The target is a t-SNARE coiled-coil homology domain-containing protein from the rust fungus Austropuccinia psidii MF-1. Its site is a long, mostly helical surface where aliphatic and aromatic side chains lie among polar and charged ones. An 88-residue minibinder lays two helices and their connecting loop along it.

Target sequence, possibly one domain of the protein: MSQYSEKTQKTFAELVESHERMKKLTASIDKIVKNLQEGHAQLSKGSEETNQRLDIVFEEQHHIRRDKDCLNQYIKKLFSVYHNMKPQP

Starting binder: SKEMIKILKEYLKAVKKYLKNLKKLKKTNKKEFKKNPDILSKEEQKELIKLLKEAIKAAEYSIEKIEELIELLKEELAEEEAEDEDNN

The two are predicted to dock like this:
Amino acid sequence: MSQYSEKTQKTFAELVESHERMKKLTASIDKIVKNLQEGHAQLSKGSEETNQRLDIVFEEQHHIRRDKDCLNQYIKKLFSVYHNMKPQP
Amino acid sequence: SKEMIKILKEYLKAVKKYLKNLKKLKKTNKKEFKKNPDILSKEEQKELIKLLKEAIKAAEYSIEKIEELIELLKEELAEEEAEDEDNN
């Protein structure tokens, strides 16, 4: 009935800690990627080629943001199952 | 526990996708900084690449821990099944 060994409990805690680190790193990355918009605006007469490359960077960051949201949903599920709790509405 | 293993396998796939996208963003930004070195200060460029490297390492660490958890939970399930057979 106590279902998880000490090793399993520790490994799960390490995974949760790593998830929180990834979440914080993604937010920091997003902030700097957003500064590319400001840098581009300061160049004001940037080439169409630069605009197209920045659109790619922003789309890639958007995918990372979505990946982070997906990871957060899975870790919430894992946390609930691990502690035998159901998600609150 | 079977449910937790199932969710861990899904989480593993999601972390691998996140890792792939981090590597892509790092490559794309390195190219951009070479072509347009004035788009950000050099300090911001270094910081972004540093953060991407750190996120890649964190994702790799999570993959290792997810795989370890899956193995530990499989061992715990096998022990439960063996104990059920010994309940005679």

All structures here are computed, and each outcome reflects a prediction about the interface, not a measured affinity. Every variant is built on and compared with the reference, the best design so far. Replaced residues always belong to the binder, and the partners they touch to the target.

The first variant changes Glu32 to Met and Asn36 to Asp. Glu32 lies against the target's Arg53 and Leu54, forming a salt bridge with the arginine, while Asn36, in the loop, only grazes Leu43, Thr50 and Arg53. Computed binding goes up, and this variant becomes the reference. Met32 keeps both packing partners, and Asp36 takes over the salt bridge and hydrogen-bonds to Thr50. The pair probably divides the work well, with a nonpolar chain beside the leucine and a carboxylate among polar groups.

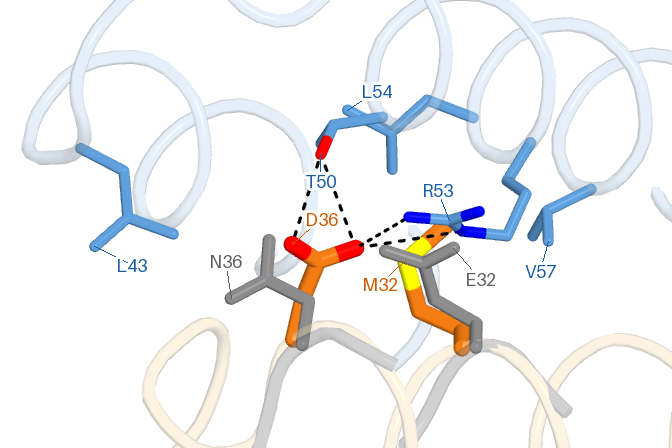
Glu32 to Met and Asn36 to Asp near target Thr50, Arg53 and Leu54, with old side chains gray, new ones orange and target residues blue. In every panel, a dashed line is a polar contact in that particular model; some don't hold up in repeat predictions, and the text doesn't count them.

Leu8 to Ala and Leu51 to Asp alter side chains that rest on the target's Leu78 and on its Ser28 and Ile29, respectively. Computed binding holds level, so neither is kept. Ala8 hardly reaches Leu78, while Asp51 meets target Leu25 and Ile29 and hydrogen-bonds to Ser28, which may offset the cost of placing a charge there.

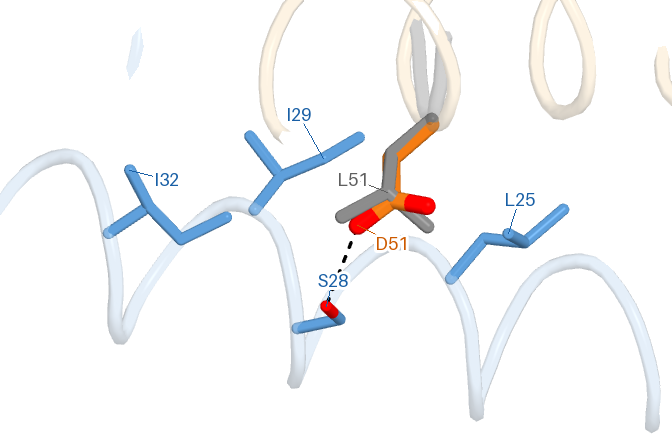
Leu51 to Asp beside target Leu25, Ser28, Ile29 and Ile32.

Another variant pairs Leu51 to Thr with Lys31 to Glu, at a lysine that just brushes target Arg53. The reference stands, as computed binding is about the same. Thr51 touches target Leu25 and Ile29, and Glu31 finds no steady partner. An opposite charge near the arginine evidently does not guarantee a salt bridge.

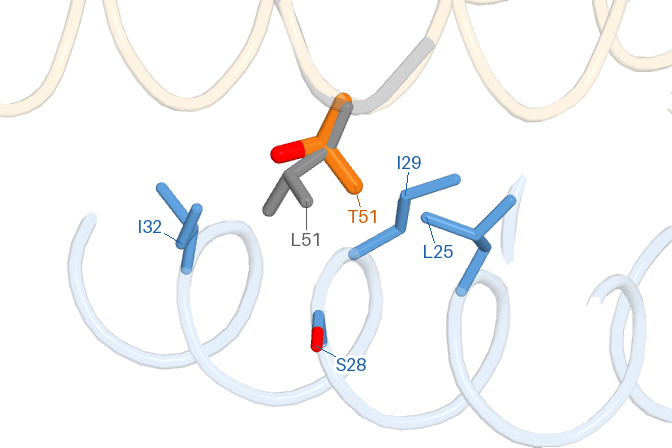
Leu51 to Thr beside target Leu25, Ser28, Ile29 and Ile32.

Tyr11 to His comes with Lys65 to Arg. The tyrosine sits among the target's Leu15, Leu71, Tyr74, Ile75 and Leu78 and hydrogen-bonds to His19; the lysine runs along Thr11, Glu14 and Leu15, pairing with the glutamate. Computed binding changes little, and both are set aside. His11 loses Leu15 and the hydrogen bond but retains the other partners, while Arg65 reproduces the lysine's contacts. A ring and a long cation may suffice here.

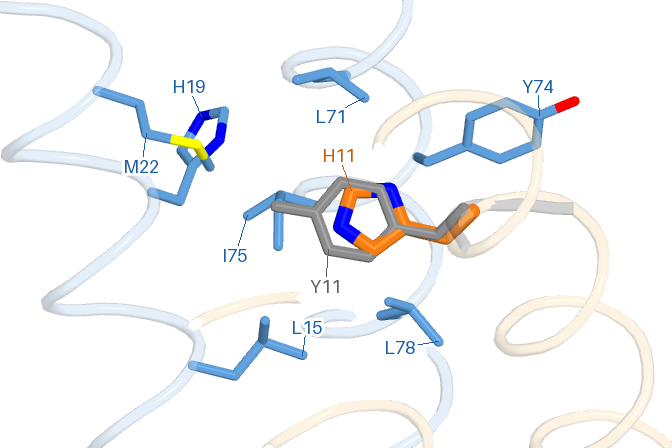
Tyr11 to His among target Leu15, His19, Leu71, Tyr74, Ile75 and Leu78.

Ala58 to Phe and Tyr61 to His both concern the target's Ser18, which hydrogen-bonds to the alanine's backbone and, with Glu14, supports the tyrosine. With computed binding essentially unchanged, the reference remains. Phe58 keeps the bond and spreads over target Ser18, Arg21 and Leu25, whereas His61 nearly loses touch. Gain and loss may cancel.

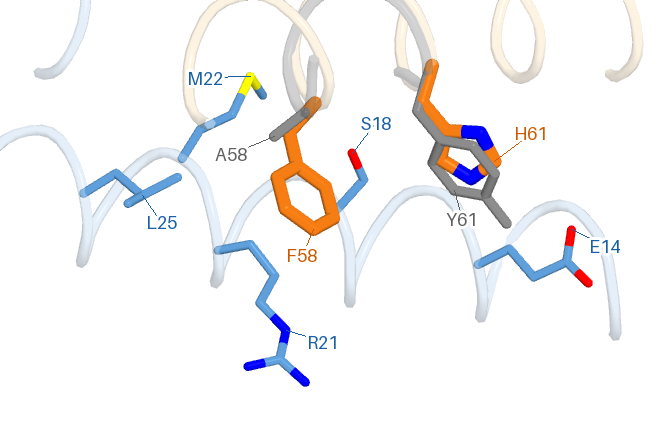
Ala58 to Phe and Tyr61 to His near target Glu14, Ser18, Arg21 and Leu25.

Met32 to Tyr is combined with Leu52 to Val. The methionine contacts target Arg53 and Leu54, and the leucine contacts Ile29. Computed binding goes down, and the variant is dropped. Val52 still reaches Ile29, but Tyr32 leaves Leu54 for Ile56 and Val57, and the binder's Leu25 loses target Val57 and Glu60. The rigid ring may fit less well than a flexible chain.

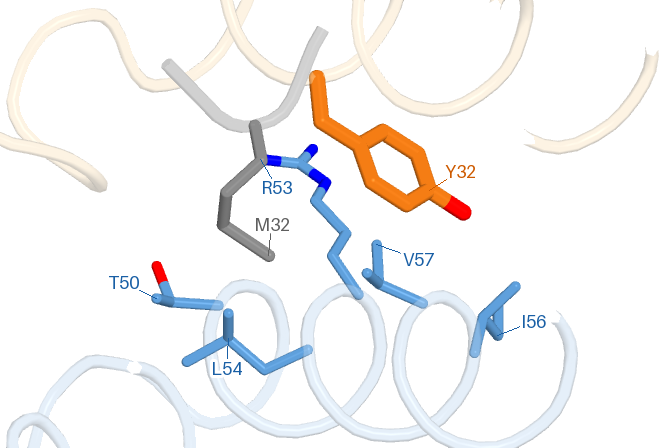
Met32 to Tyr near target Arg53, Leu54, Ile56 and Val57.

Leu52 to Val appears again with Met4 to Phe, where the methionine nestles against the target's Tyr4, Phe12 and Tyr82. Computed binding stays close to that of the reference, which is retained. Phe4 trades Tyr4 for Leu78, Val81 and Met85, and Val52 remains on Ile29. Tolerance of the valine here points toward Tyr32 as the cause of the preceding decline, without proving it.

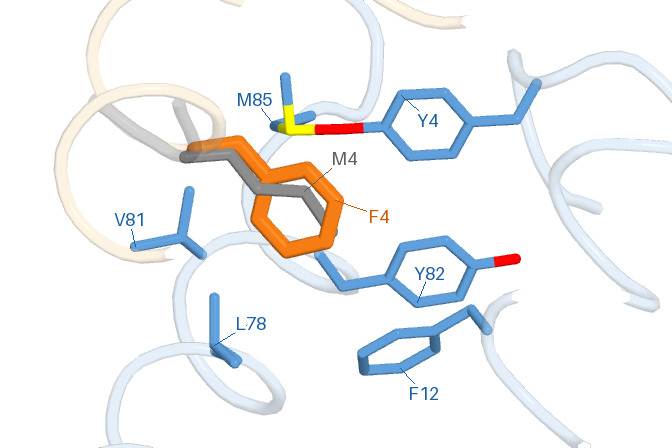
Met4 to Phe among target Tyr4, Phe12, Leu78, Val81, Tyr82 and Met85.

Val15 to Ile lengthens a side chain touching target Leu71, and Ile39 to Val shortens one touching Leu36, Gly39, His40, Leu43 and Leu54. No clear shift in computed binding follows, and neither is adopted. Ile15 adds target Met22, while Val39 holds only Leu36. The loop's wider contacts may be worth little, or the gain at position 15 may mask their loss.

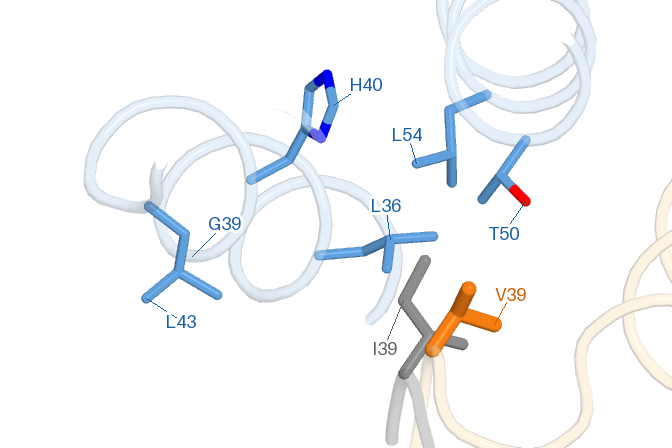
Ile39 to Val near target Leu36, Gly39, His40, Leu43 and Leu54.

Glu3 to Ala and Glu47 to Leu remove carboxylates from residues lying on the target's Val81 and Ile32, respectively. Computed binding is again similar, leaving the reference in place. Ala3 has no lasting contact, and Leu47 stays on Ile32. The better hydrophobic match brings no evident net benefit, perhaps because this contact is peripheral.

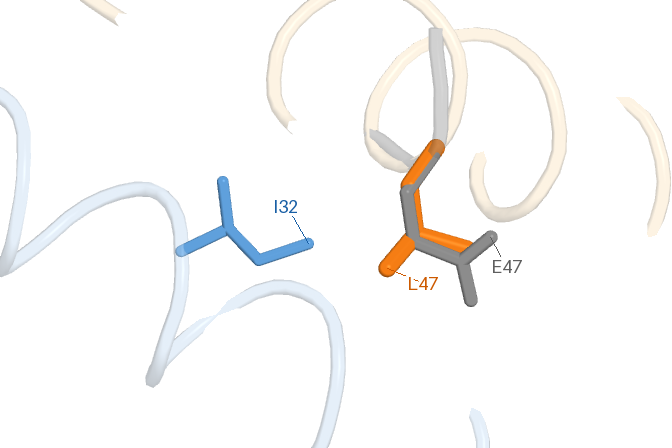
Glu47 to Leu beside target Ile32.

Met32 to Glu restores the starting residue beside target Arg53 and Leu54, while Glu44 to Asn replaces a hydrogen-bond partner of target Asn35. Down goes computed binding, and both are discarded. Glu32 forms a salt bridge with Arg53 but misses Leu54, and Asn44 loses the bond, merely skimming Ile32. Either could be responsible. With the binder's Asp36 already available to the arginine, a further carboxylate may be poor payment for nonpolar packing.

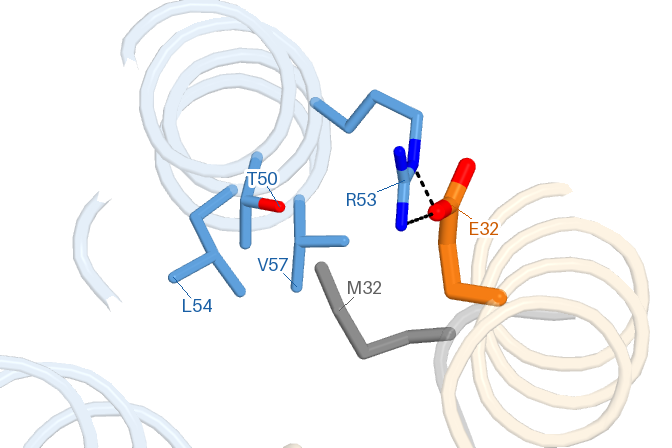
Met32 to Glu near target Thr50, Arg53, Leu54 and Val57.

Glu10 to Gln accompanies Leu25 to Phe. The glutamate leans on the target's Tyr74, and the leucine on Val57, Glu60 and Ile64. Computed binding goes up, making this the new reference. Gln10 stays on Tyr74, while Phe25 keeps the leucine's partners and also reaches Val33 and Gln61. The ring probably fills space between the target's helices, although the lost charge at position 10 may also contribute.

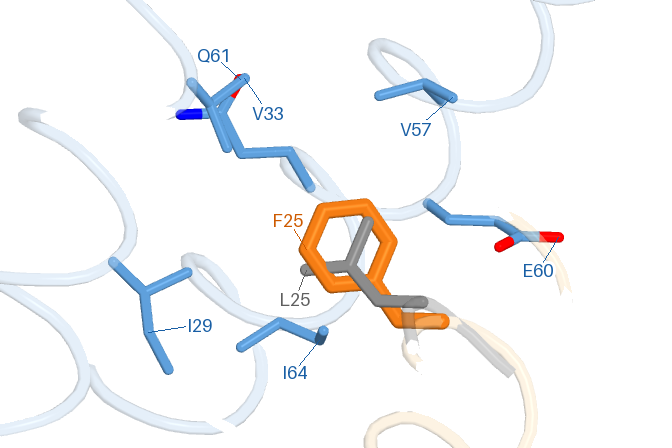
Leu25 to Phe among target Ile29, Val33, Val57, Glu60, Gln61 and Ile64.

Asn21 to His and Leu73 to Ala affect a hydrogen bond to target Asp67 and a contact with target Tyr4, respectively. Computed binding scarcely moves, so the reference is unchanged. His21 preserves the bond and adds His63, whereas Ala73 loses steady contact. Either donor seems able to serve the aspartate.

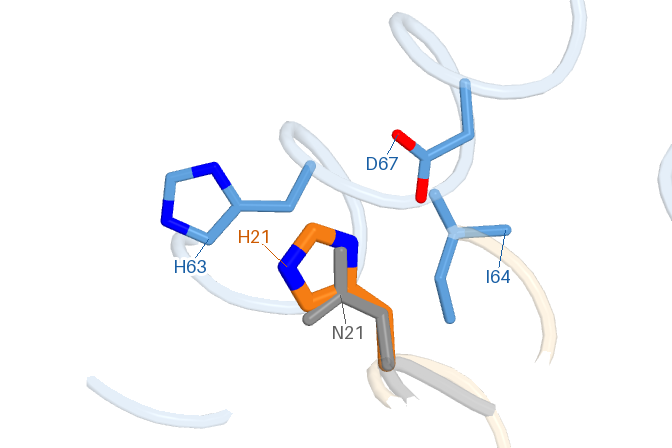
Asn21 to His near target His63, Ile64 and Asp67.

Lys35 to Glu is paired with Asp36 to Trp. The lysine lies along target Arg53, and the aspartate engages both that arginine and Thr50. Computed binding goes down, and the pair is not carried forward. Glu35 now supplies the salt bridge, while Trp36 covers Glu49, Thr50 and Arg53 and still hydrogen-bonds to the threonine. These contacts alone do not explain the decline; possibly a bulky indole suits this polar patch less well than a compact anion.

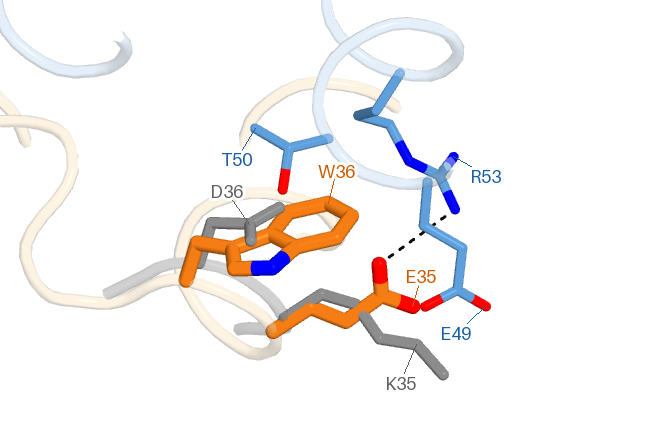
Lys35 to Glu and Asp36 to Trp near target Glu49, Thr50 and Arg53.

Ile39 to Val returns, now with Ser62 to Ala. In this reference the isoleucine touches target Leu36 and Leu54, and the serine hydrogen-bonds to Ser18. Computed binding holds steady, and neither is retained. Val39 again keeps only Leu36, and Ala62 exchanges the bond for packing on target Met22. Neither lost interaction appears essential.

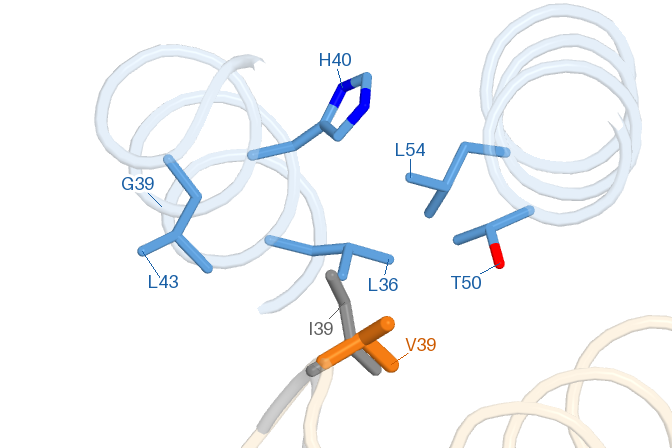
Ile39 to Val near target Leu36, His40, Leu43 and Leu54.

Met4 to Leu and Tyr61 to Arg alter residues that meet the target's Tyr4, Phe12 and Tyr82, and its Glu14 and Ser18, respectively. The result is comparable computed binding and no change of reference. Leu4 swaps Phe12 for Val81, while Arg61 scarcely reaches Ser18 and makes no salt bridge with Glu14. Position 4 seems to accept several hydrophobic shapes.

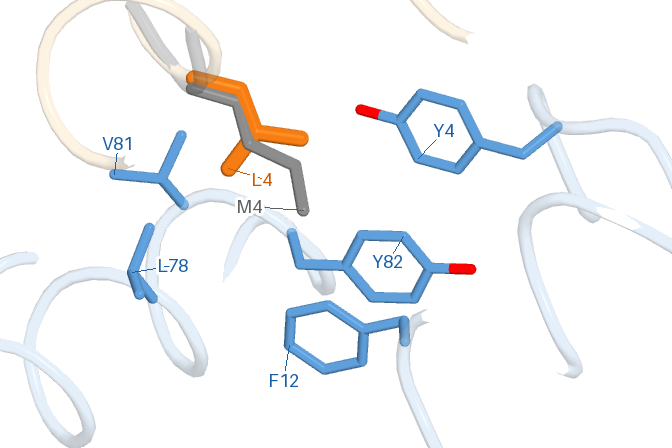
Met4 to Leu among target Tyr4, Phe12, Leu78, Val81 and Tyr82.

Glu47 to Asn and Leu51 to Ala shorten side chains resting on target Ile32 and on Ser28 and Ile29, respectively. Computed binding remains much as before, and the reference is kept. Asn47 only grazes Ile32, and Ala51 retains Ile29. Together with the earlier replacements, this suggests that neither position is demanding.

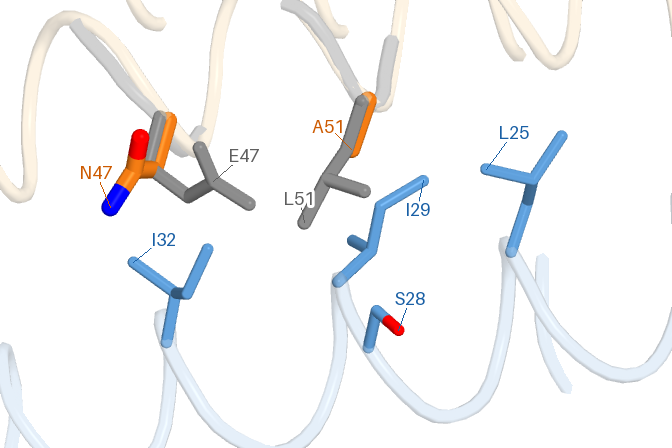
Glu47 to Asn and Leu51 to Ala near target Leu25, Ser28, Ile29 and Ile32.

The best design overall carries Glu10 to Gln, Leu25 to Phe, Glu32 to Met and Asn36 to Asp. Its computed binding exceeds that of the start, and its interface is predicted with confidence.

Final binder: SKEMIKILKQYLKAVKKYLKNLKKFKKTNKKMFKKDPDILSKEEQKELIKLLKEAIKAAEYSIEKIEELIELLKEELAEEEAEDEDNN

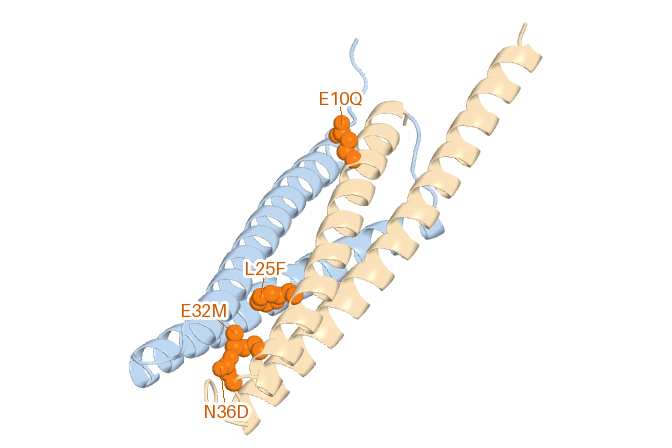
The whole final complex, with the target pale blue, the binder pale orange and side chains that differ from the start as orange spheres.

The predictions favor a continuous nonpolar seam with well-placed polar partners at its edges. On the binder, that means an aromatic ring at 25 reaching target Val33, Val57 and Ile64, a flexible nonpolar chain at 32 against Leu54, and a small anion at 36 for Thr50 and Arg53. These preferences, like that for Gln10, are inferred from paired replacements.

The rest of the modelled interface draws on a hydrophobic residue at binder position 4, a ring at 11, a hydrogen-bond donor at 21 facing target Asp67, and a cation at 65 facing target Glu14. The binder's Tyr18 and Leu69 also make broad contacts, though neither is varied, while its positions 39, 47, 51 and 61 appear permissive. The predictions argue against Tyr or Glu at 32 and against combining Glu35 with Trp36, and they suggest caution in giving up the hydrogen bond from binder Glu44 to target Asn35.